The surface this nanobody covers on its target, a GIY-YIG nuclease family protein from Actinomycetaceae, spans strands, helices and neighbouring loops, with hydrophobic side chains lying among charged ones. All structures and binding effects here are computed predictions, not laboratory measurements.

Target sequence: MTYSDSTSLGQMNLKYLRFNVSQLKSISALIPERRRGIYILQFFNGEFYVGQAQNVVTRFAQHRHSHTNHHEAWDDIEKLWFMPVPQDLDLTRIENSEIRRFRESGKPLRNRALN

Starting nanobody: QVQLQESGGGLVQAGGSLRLSCAASGSISNVISRGWYRQAPGKQRELVAAIVNDDLRNYANSVKGRFTISRDNAANTVYLQMNSLKPEDTAVYYCNVYRYTGRYNSASYWGQGTQVTVSS

This is the structural model for those sequences.
Amino acid sequence: MTYSDSTSLGQMNLKYLRFNVSQLKSISALIPERRRGIYILQFFNGEFYVGQAQNVVTRFAQHRHSHTNHHEAWDDIEKLWFMPVPQDLDLTRIENSEIRRFRESGKPLRNRALN
Amino acid sequence: QVQLQESGGGLVQAGGSLRLSCAASGSISNVISRGWYRQAPGKQRELVAAIVNDDLRNYANSVKGRFTISRDNAANTVYLQMNSLKPEDTAVYYCNVYRYTGRYNSASYWGQGTQVTVSS
Repeated sequence: MTYSDSTSLGQMNLKYLRFNVSQLKSISALIPERRRGIYILQFFNGEFYVGQAQNVVTRFAQHRHSHTNHHEAWDDIEKLWFMPVPQDLDLTRIENSEIRRFRESGKPLRNRALN
Repeated sequence: QVQLQESGGGLVQAGGSLRLSCAASGSISNVISRGWYRQAPGKQRELVAAIVNDDLRNYANSVKGRFTISRDNAANTVYLQMNSLKPEDTAVYYCNVYRYTGRYNSASYWGQGTQVTVSS
């Protein structure tokens, strides 16, 4: 099940904030606080990548400059999504659960087993 | 703006069970996570269990298999079923809601706490 199916009633975008790639130059002003959480990269070809960050502003900057991680190539990214997560919650567990949710919903992920 | 009220605490013998409830008053929307924390005397407050994204459950290792978190969104209520209670579970249990408060802002809201005491 995708998170879009459960959000048809108007409250659903409360879980992830959406950003176009053009907004990254101002993202520090858009997310001045609460930068810890789960992010999603949405690619033009319909694939997704799910990641975690202690600071998403720094993480998006790394993706912007990443020429060594072809799963996350900047030119392929259409949208970025971010959900802030409280400090006490385990990001790795939440990230793994989100990866599973995307796979079970049939969404193609670039989170391949390089683990 | 959001007020949380815990209930269901009390005194119970080791091995027993309790069910905590946390009801939210007022309109509660744009929720990222709901959860339970606890604080024993002389210790820092710690996560017990949380529901993130309405479905993703996160438990402290010390309570896995014994505690179950659940929600009733229509009633604006989150529950904690606590089974196989141990004296180490003695603490004040706090309800927490983490939500968006504006387009890019978020905040935690806390209840006043409910005492759970597990006697040996």

Numbering runs sequentially along each chain, without an antibody scheme. Each step mutates the best binder so far, called the parent sequence, and is compared with it. Mutations carry forward only when they improve on that parent.

The first step puts tyrosine in place of Asn58 and tryptophan in place of Tyr59, both in CDR2. Asn58 grazes target Leu89, Asp90, Arg93 and Ile94, while Tyr59 just reaches Arg93. The pair likely leaves complex formation about unchanged. Tyr58 rests against target Leu89, Asp90 and Arg93, but binder Ala50 loses Leu89, perhaps offsetting the gain. Trp59 stays peripheral.

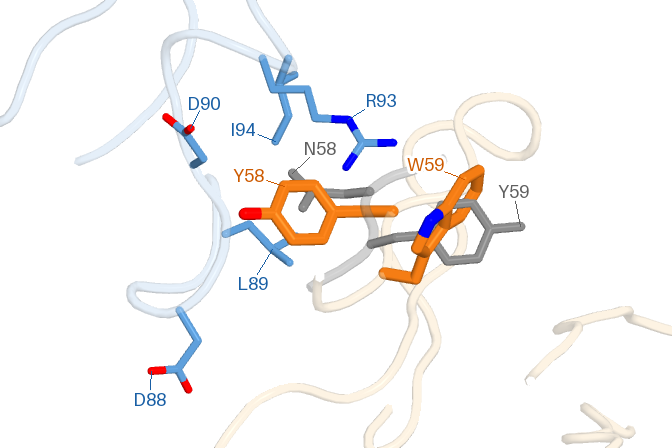
Tyrosine in place of Asn58 and tryptophan in place of Tyr59, with old side chains gray, new ones orange and target residues, including Leu89 and Arg93, blue. Dashes in these pictures mark polar contacts in a single prediction; the discussion ignores those that don't recur across predictions.

Next come threonine in place of Val52, a CDR2 residue lying against target Met83 and Ile94, and arginine in place of Tyr59, near target Arg93. It seems from the model that this variant binds far less strongly than the parent sequence. No reliable bound arrangement emerges. A hydroxyl may be unwelcome between hydrophobic residues, or the arginine may repel target Arg93.

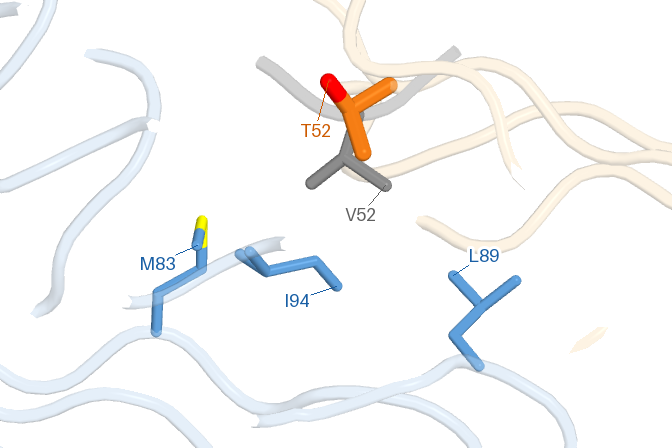
Threonine in place of Val52, beside target Met83, Leu89 and Ile94.

Glutamate in place of Asn30 in CDR1 is evaluated with serine in place of Tyr104 in CDR3. Asn30 skims target Leu14, and Tyr104 covers target Phe19 and Leu30. This binder is predicted to bind about as strongly as its parent. Glu30 grazes target Tyr3, while Ser104 and binder Val31 gain hydrogen bonds to target Leu30 and Lys15 respectively, possibly compensating for the lost ring.

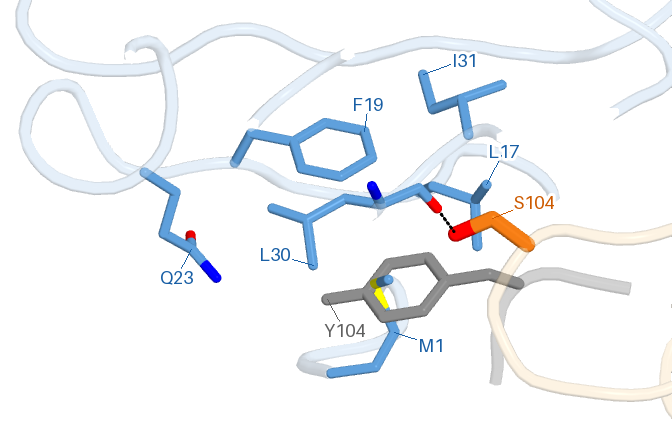
Serine in place of Tyr104, near target Phe19, Gln23 and Leu30.

Phenylalanine in place of Asn58 revisits the loose contact with target Leu89, Asp90, Arg93 and Ile94. This binder is a stronger predicted hit and becomes the parent sequence. The ring settles against Arg93 and Ile94 on a target helix, where a nonpolar face probably fits better than a small amide. Binder Tyr37 also gains a hydrogen bond to target Asp88, though binder Ala50 loses its hold on Leu89.

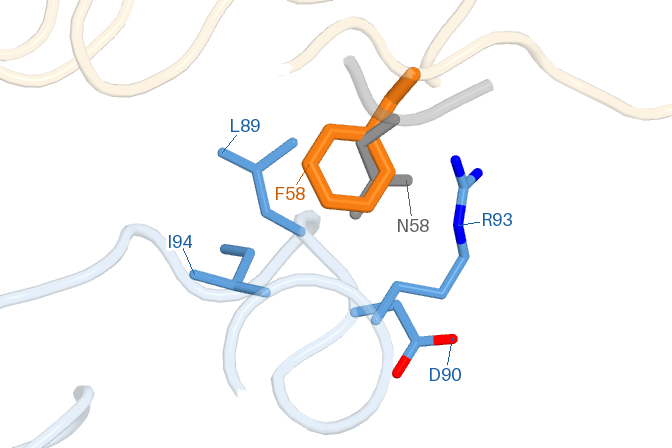
Phenylalanine in place of Asn58, with target Leu89, Asp90, Arg93 and Ile94.

The following step puts threonine in place of Asp55, which brushes target Arg101, and glycine in place of Tyr100. That CDR3 tyrosine lies against target Thr2, Leu17 and Pro84 and hydrogen-bonds to the Lys15 backbone. Owing to these mutations, the modelled complex weakens. Neither new residue keeps a steady contact. Losing the ring and its hydroxyl is the likelier cause, though it is not tested alone.

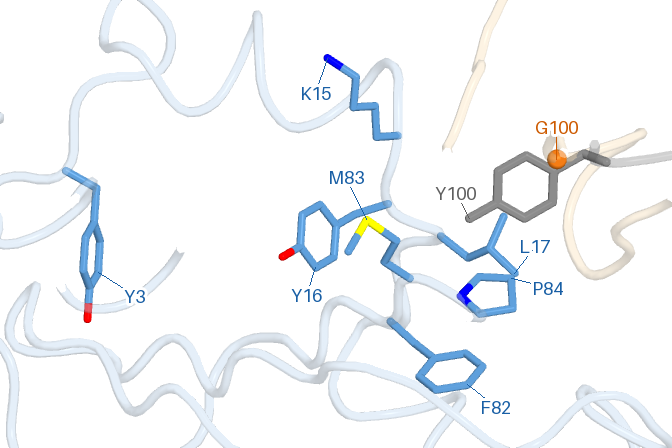
Glycine in place of Tyr100, near target Lys15, Leu17 and Pro84.

Valine in place of Ile32 shortens a CDR1 side chain seated on target Met83 and Pro84. The mutation likely disfavors complex formation by a wide margin. Val32 keeps Met83 but no longer reaches Pro84, suggesting that a single methyl group matters to the fit against this strand.

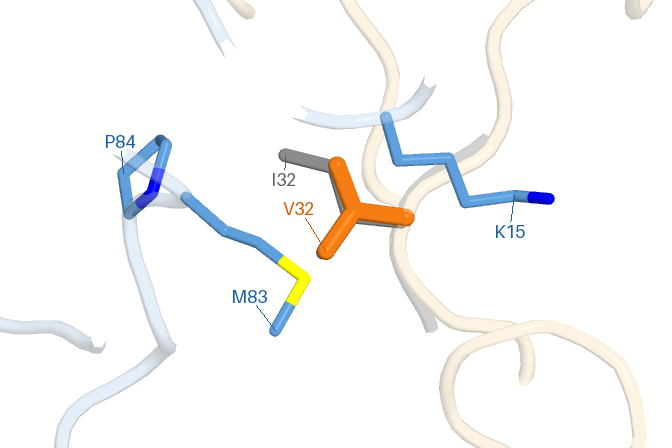
Valine in place of Ile32, beside target Met83 and Pro84.

Histidine in place of Ile32 offers a ring to the same target pair, Met83 and Pro84. This variant seems, in the prediction, to bind far less strongly than the parent sequence. It finds no dependable placement, plausibly because a flat, polar ring cannot stand in for a branched hydrocarbon.

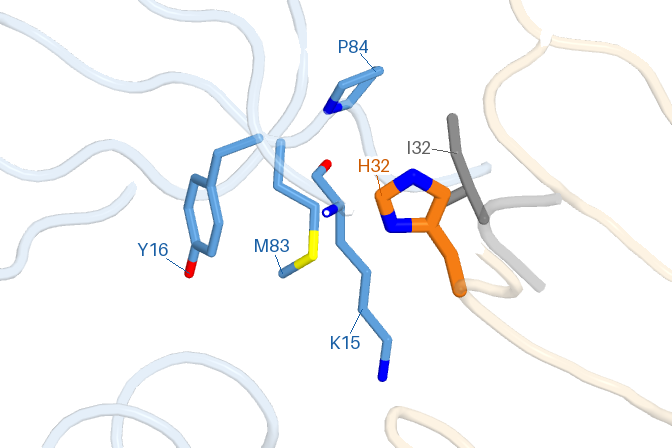
Histidine in place of Ile32, near target Lys15, Met83 and Pro84.

Evaluated next are methionine in place of Ile32, again at target Met83 and Pro84, and serine in place of Asn105, which skims target Pro32 from CDR3. Computed binding is much weaker than the parent's. Met32 meets target Met83, Val85 and Pro86 but misses Pro84, and Ser105 has no lasting contact. Hydrophobic character alone appears insufficient at position 32.

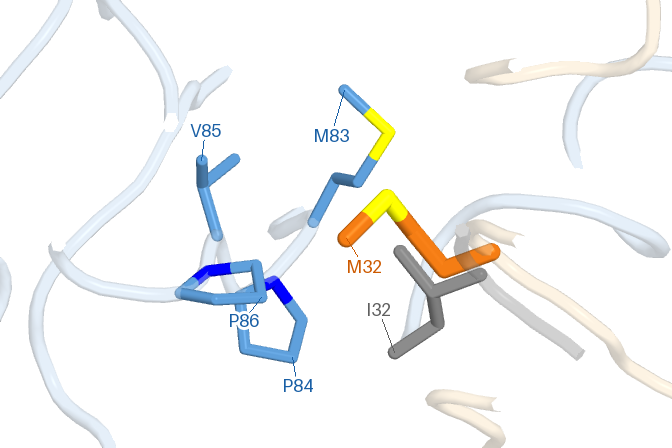
Methionine in place of Ile32, along target Met83 through Pro86.

Two CDR3 mutations follow: isoleucine in place of Tyr98, which spans target Pro84, Val85 and Pro86, and proline in place of Gly102, whose backbone hydrogen-bonds to target Thr2. This binder is a weaker predicted hit than its parent. Ile98 retains only Pro86, and Pro102 gives up the bond and merely grazes target Met1. Reduced coverage or a stiffer loop could be responsible.

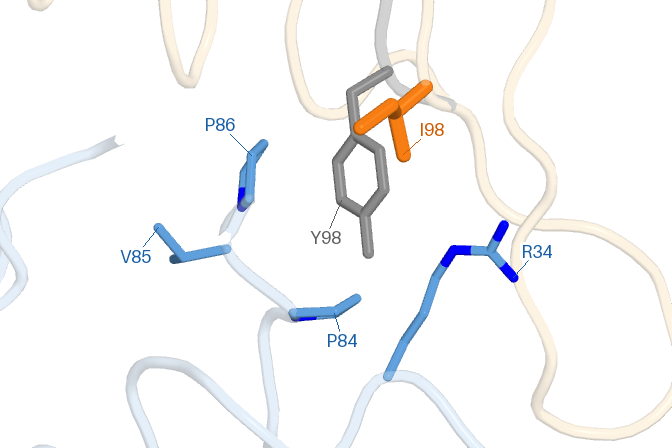
Isoleucine in place of Tyr98, beside target Pro84, Val85 and Pro86.

Another step pairs threonine in place of Arg57, whose backbone bonds to target Arg93, with phenylalanine in place of Tyr98, over target Pro84 through Pro86. Owing to the pair, the modelled complex strengthens, and both join the parent sequence. Thr57 preserves the backbone bond, while Phe98 keeps the ring's contacts and adds target Arg34. Better packing may help, as may removing a positive charge near Arg93.

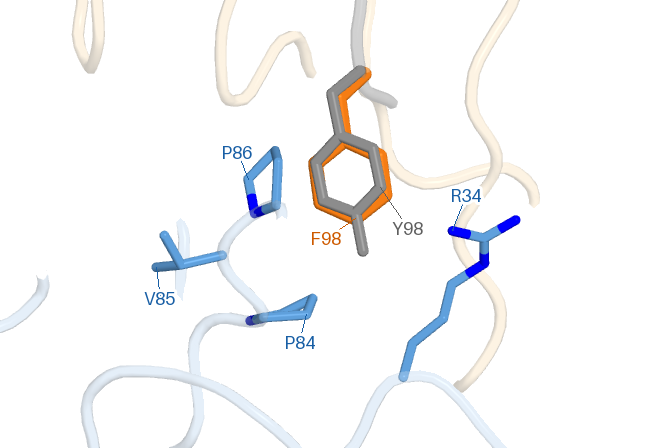
Phenylalanine in place of Tyr98, with target Arg34 and Pro84 through Pro86.

Now tyrosine goes in place of Val52, which rests on target Ile94, and valine in place of Tyr104, which covers target Phe19 and Leu30 and hydrogen-bonds to Gln23. Together they likely disfavor complex formation severely. The model gives no trustworthy arrangement. Since an earlier variant tolerates serine at 104, crowding at 52 is the more plausible cause.

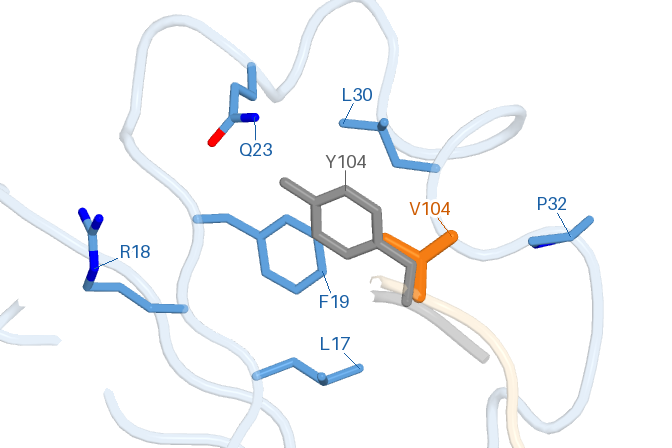
Valine in place of Tyr104, near target Phe19, Gln23 and Leu30.

Glycine in place of Asn53, a CDR2 contact with target Asn13, comes with valine in place of Thr101, which has no steady partner in CDR3. It seems that this variant binds more strongly in the model, and it becomes the parent sequence. Gly53 and Val101 only brush target Leu14 and Tyr3 respectively, while binder Asp54 takes over the Asn13 contact. These contacts do not clearly explain the gain, though glycine may let the loop relax.

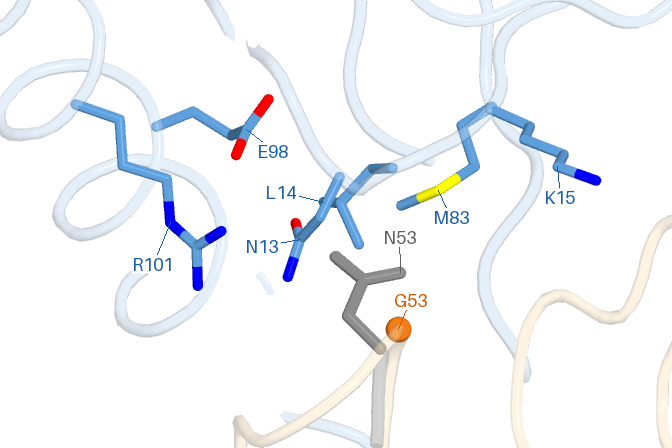
Glycine in place of Asn53, beside target Asn13, Leu14 and Lys15.

Glutamate in place of Leu56 is evaluated where CDR2 leans on target Arg93, Ile94 and Ser97. This binder is expected to bind more weakly than its parent. Glu56 hydrogen-bonds to Ser97, but the leucine's packing disappears, as does a salt bridge from binder Asp55 to target Arg101. Despite its arginines, this helix apparently prefers a nonpolar partner here.

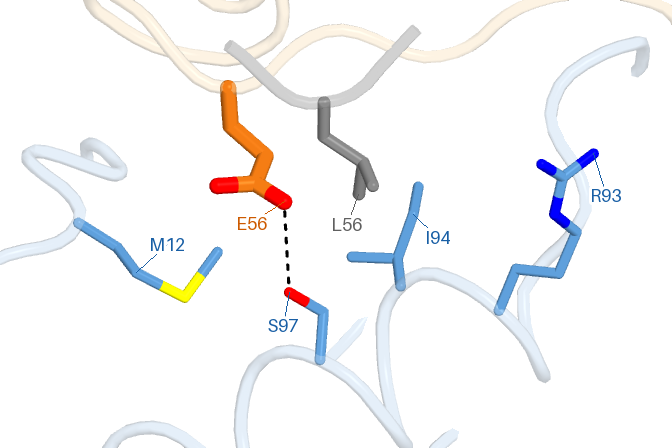
Glutamate in place of Leu56, facing target Arg93, Ile94 and Ser97.

The next step puts leucine in place of Ile32, on target Met83 and Pro84, and arginine in place of Ser108, a CDR3 residue just reaching target Arg34. The result is a far weaker predicted hit. The binder shifts: Leu32 meets target Met83, Pro86 and Leu89, and Arg108 forms a salt bridge with target Asp88. Binder Leu47 and Ala50 lose their packing, and such losses probably outweigh the new charge pair.

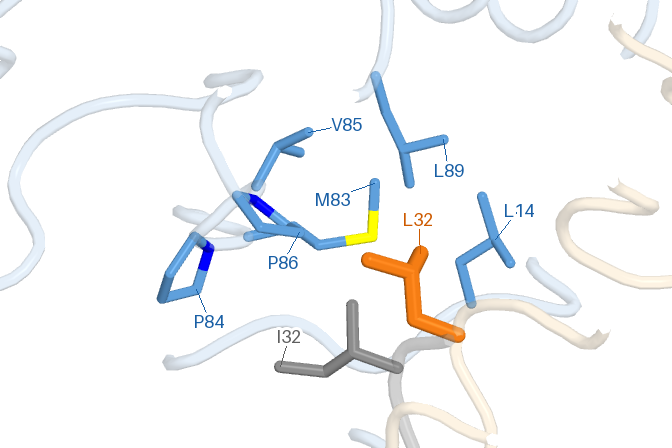
Leucine in place of Ile32, among target Met83, Pro84, Pro86 and Leu89.

Asparagine in place of Ile32 and tryptophan in place of Ser108 alter those same contacts with target Met83, Pro84 and Arg34. With these mutations, the computed complex weakens greatly. Asn32 turns to target Leu14 and the Lys15 backbone, while Trp108 lies on target Pro86. Neither seems to replace the isoleucine's hydrophobic fit.

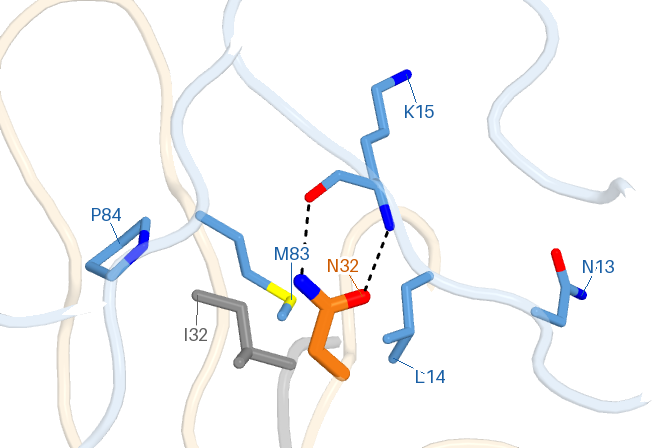
Asparagine in place of Ile32, near target Leu14, Lys15, Met83 and Pro84.

Tyrosine in place of Phe58 adds a hydroxyl to a ring that now covers target Leu89, Asp90, Arg93 and Ile94. This likely disfavors complex formation. Tyr58 holds only Leu89, and the salt bridge from binder Asp55 is lost. The hydroxyl may be awkward to bury, displacing the ring from the helix.

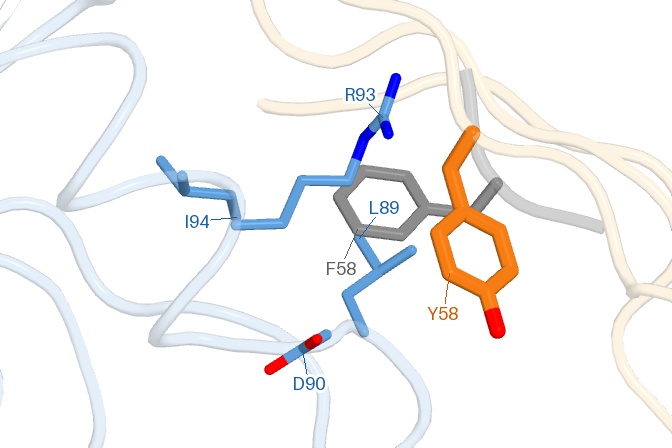
Tyrosine in place of Phe58, with target Leu89, Asp90, Arg93 and Ile94.

Phenylalanine in place of Leu56 and histidine in place of Phe58 change two side chains that share target Arg93 and Ile94. The modelled variant appears to bind far less strongly than the parent sequence. Phe56 keeps target Ile94 and Ser97, and His58 keeps Asp90 and Arg93, but binder Val52 and Thr57 lose their contacts with the helix. Added bulk and polarity may together unsettle CDR2.

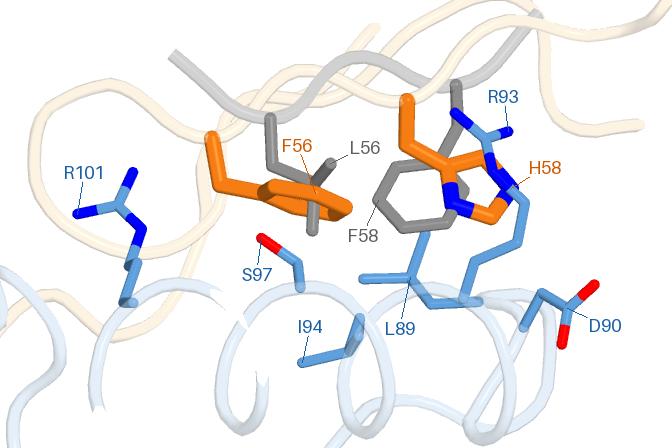
Phenylalanine in place of Leu56 and histidine in place of Phe58, facing target Arg93, Ile94 and Ser97.

Leucine in place of Phe58 is evaluated against the patch of target Leu89, Asp90, Arg93 and Ile94. Predicted binding is about as strong as before, so the parent keeps phenylalanine. Leu58 covers all of these but Asp90, suggesting that nonpolar bulk matters more here than aromaticity.

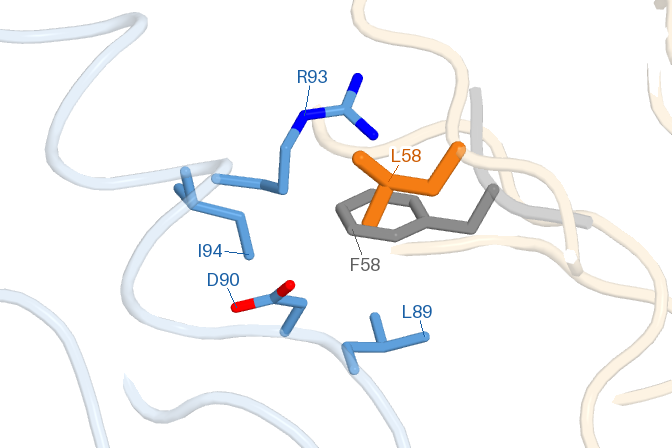
Leucine in place of Phe58, beside target Leu89, Arg93 and Ile94.

Serine in place of Asn30, which now hydrogen-bonds to target Ser6, accompanies glutamine in place of Arg103, which skims target Tyr3, Asp5 and Leu17 from CDR3. This binder is a comparable predicted hit, and the parent sequence stands. Ser30 rests on target Tyr3, and Gln103 meets target Thr2 with packing and a backbone hydrogen bond. Contacts along the target's N-terminus seem to trade about evenly.

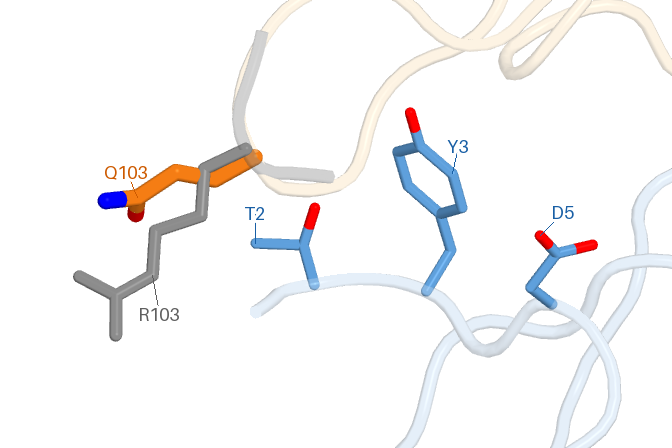
Glutamine in place of Arg103, near target Thr2, Tyr3 and Asp5.

The best design overall carries glycine in place of Asn53, threonine in place of Arg57, phenylalanine in place of both Asn58 and Tyr98, and valine in place of Thr101. It is predicted to bind far better than the starting nanobody, with a confidently modelled interface.

Final sequence: QVQLQESGGGLVQAGGSLRLSCAASGSISNVISRGWYRQAPGKQRELVAAIVGDDLTFYANSVKGRFTISRDNAANTVYLQMNSLKPEDTAVYYCNVFRYVGRYNSASYWGQGTQVTVSS

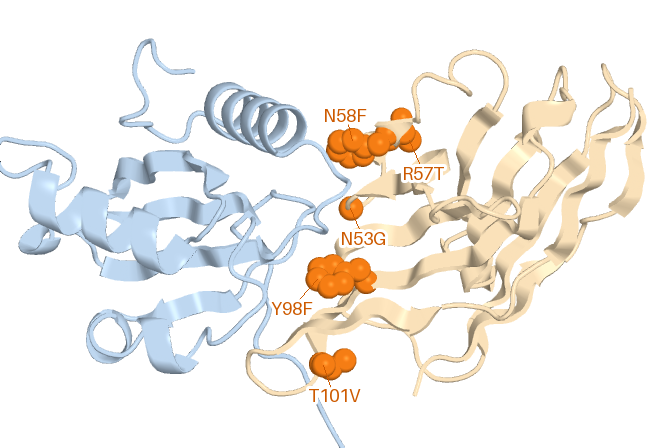
The whole final complex, with the target pale blue, the binder pale orange and side chains that differ from the start as orange spheres.

The predictions favor a binder that fits two target patches closely. On the stretch from Met83 to Pro86, they favor isoleucine at binder position 32, where every variant with a replacement fares far worse, and an aromatic ring at 98. Binder Tyr100 adds packing on target Pro84 and a hydrogen bond to the Lys15 backbone. Around target Leu89, Arg93 and Ile94, they favor nonpolar CDR2 side chains: valine at 52, leucine at 56, and phenylalanine or leucine at 58.

Polar links surround these patches, including binder Tyr37 to target Asp88 and binder Asp55 to target Arg101. In the binder, Gly53 with Val101 and Thr57 with Phe98 are supported as pairs, while positions 30 and 103 appear permissive. The changes to avoid are reshaping positions 32 or 52, removing the rings at 98 or 100, and placing polar groups at 56 or 58. In these models, a new hydrogen bond or salt bridge does not make up for lost packing at the heart of either patch.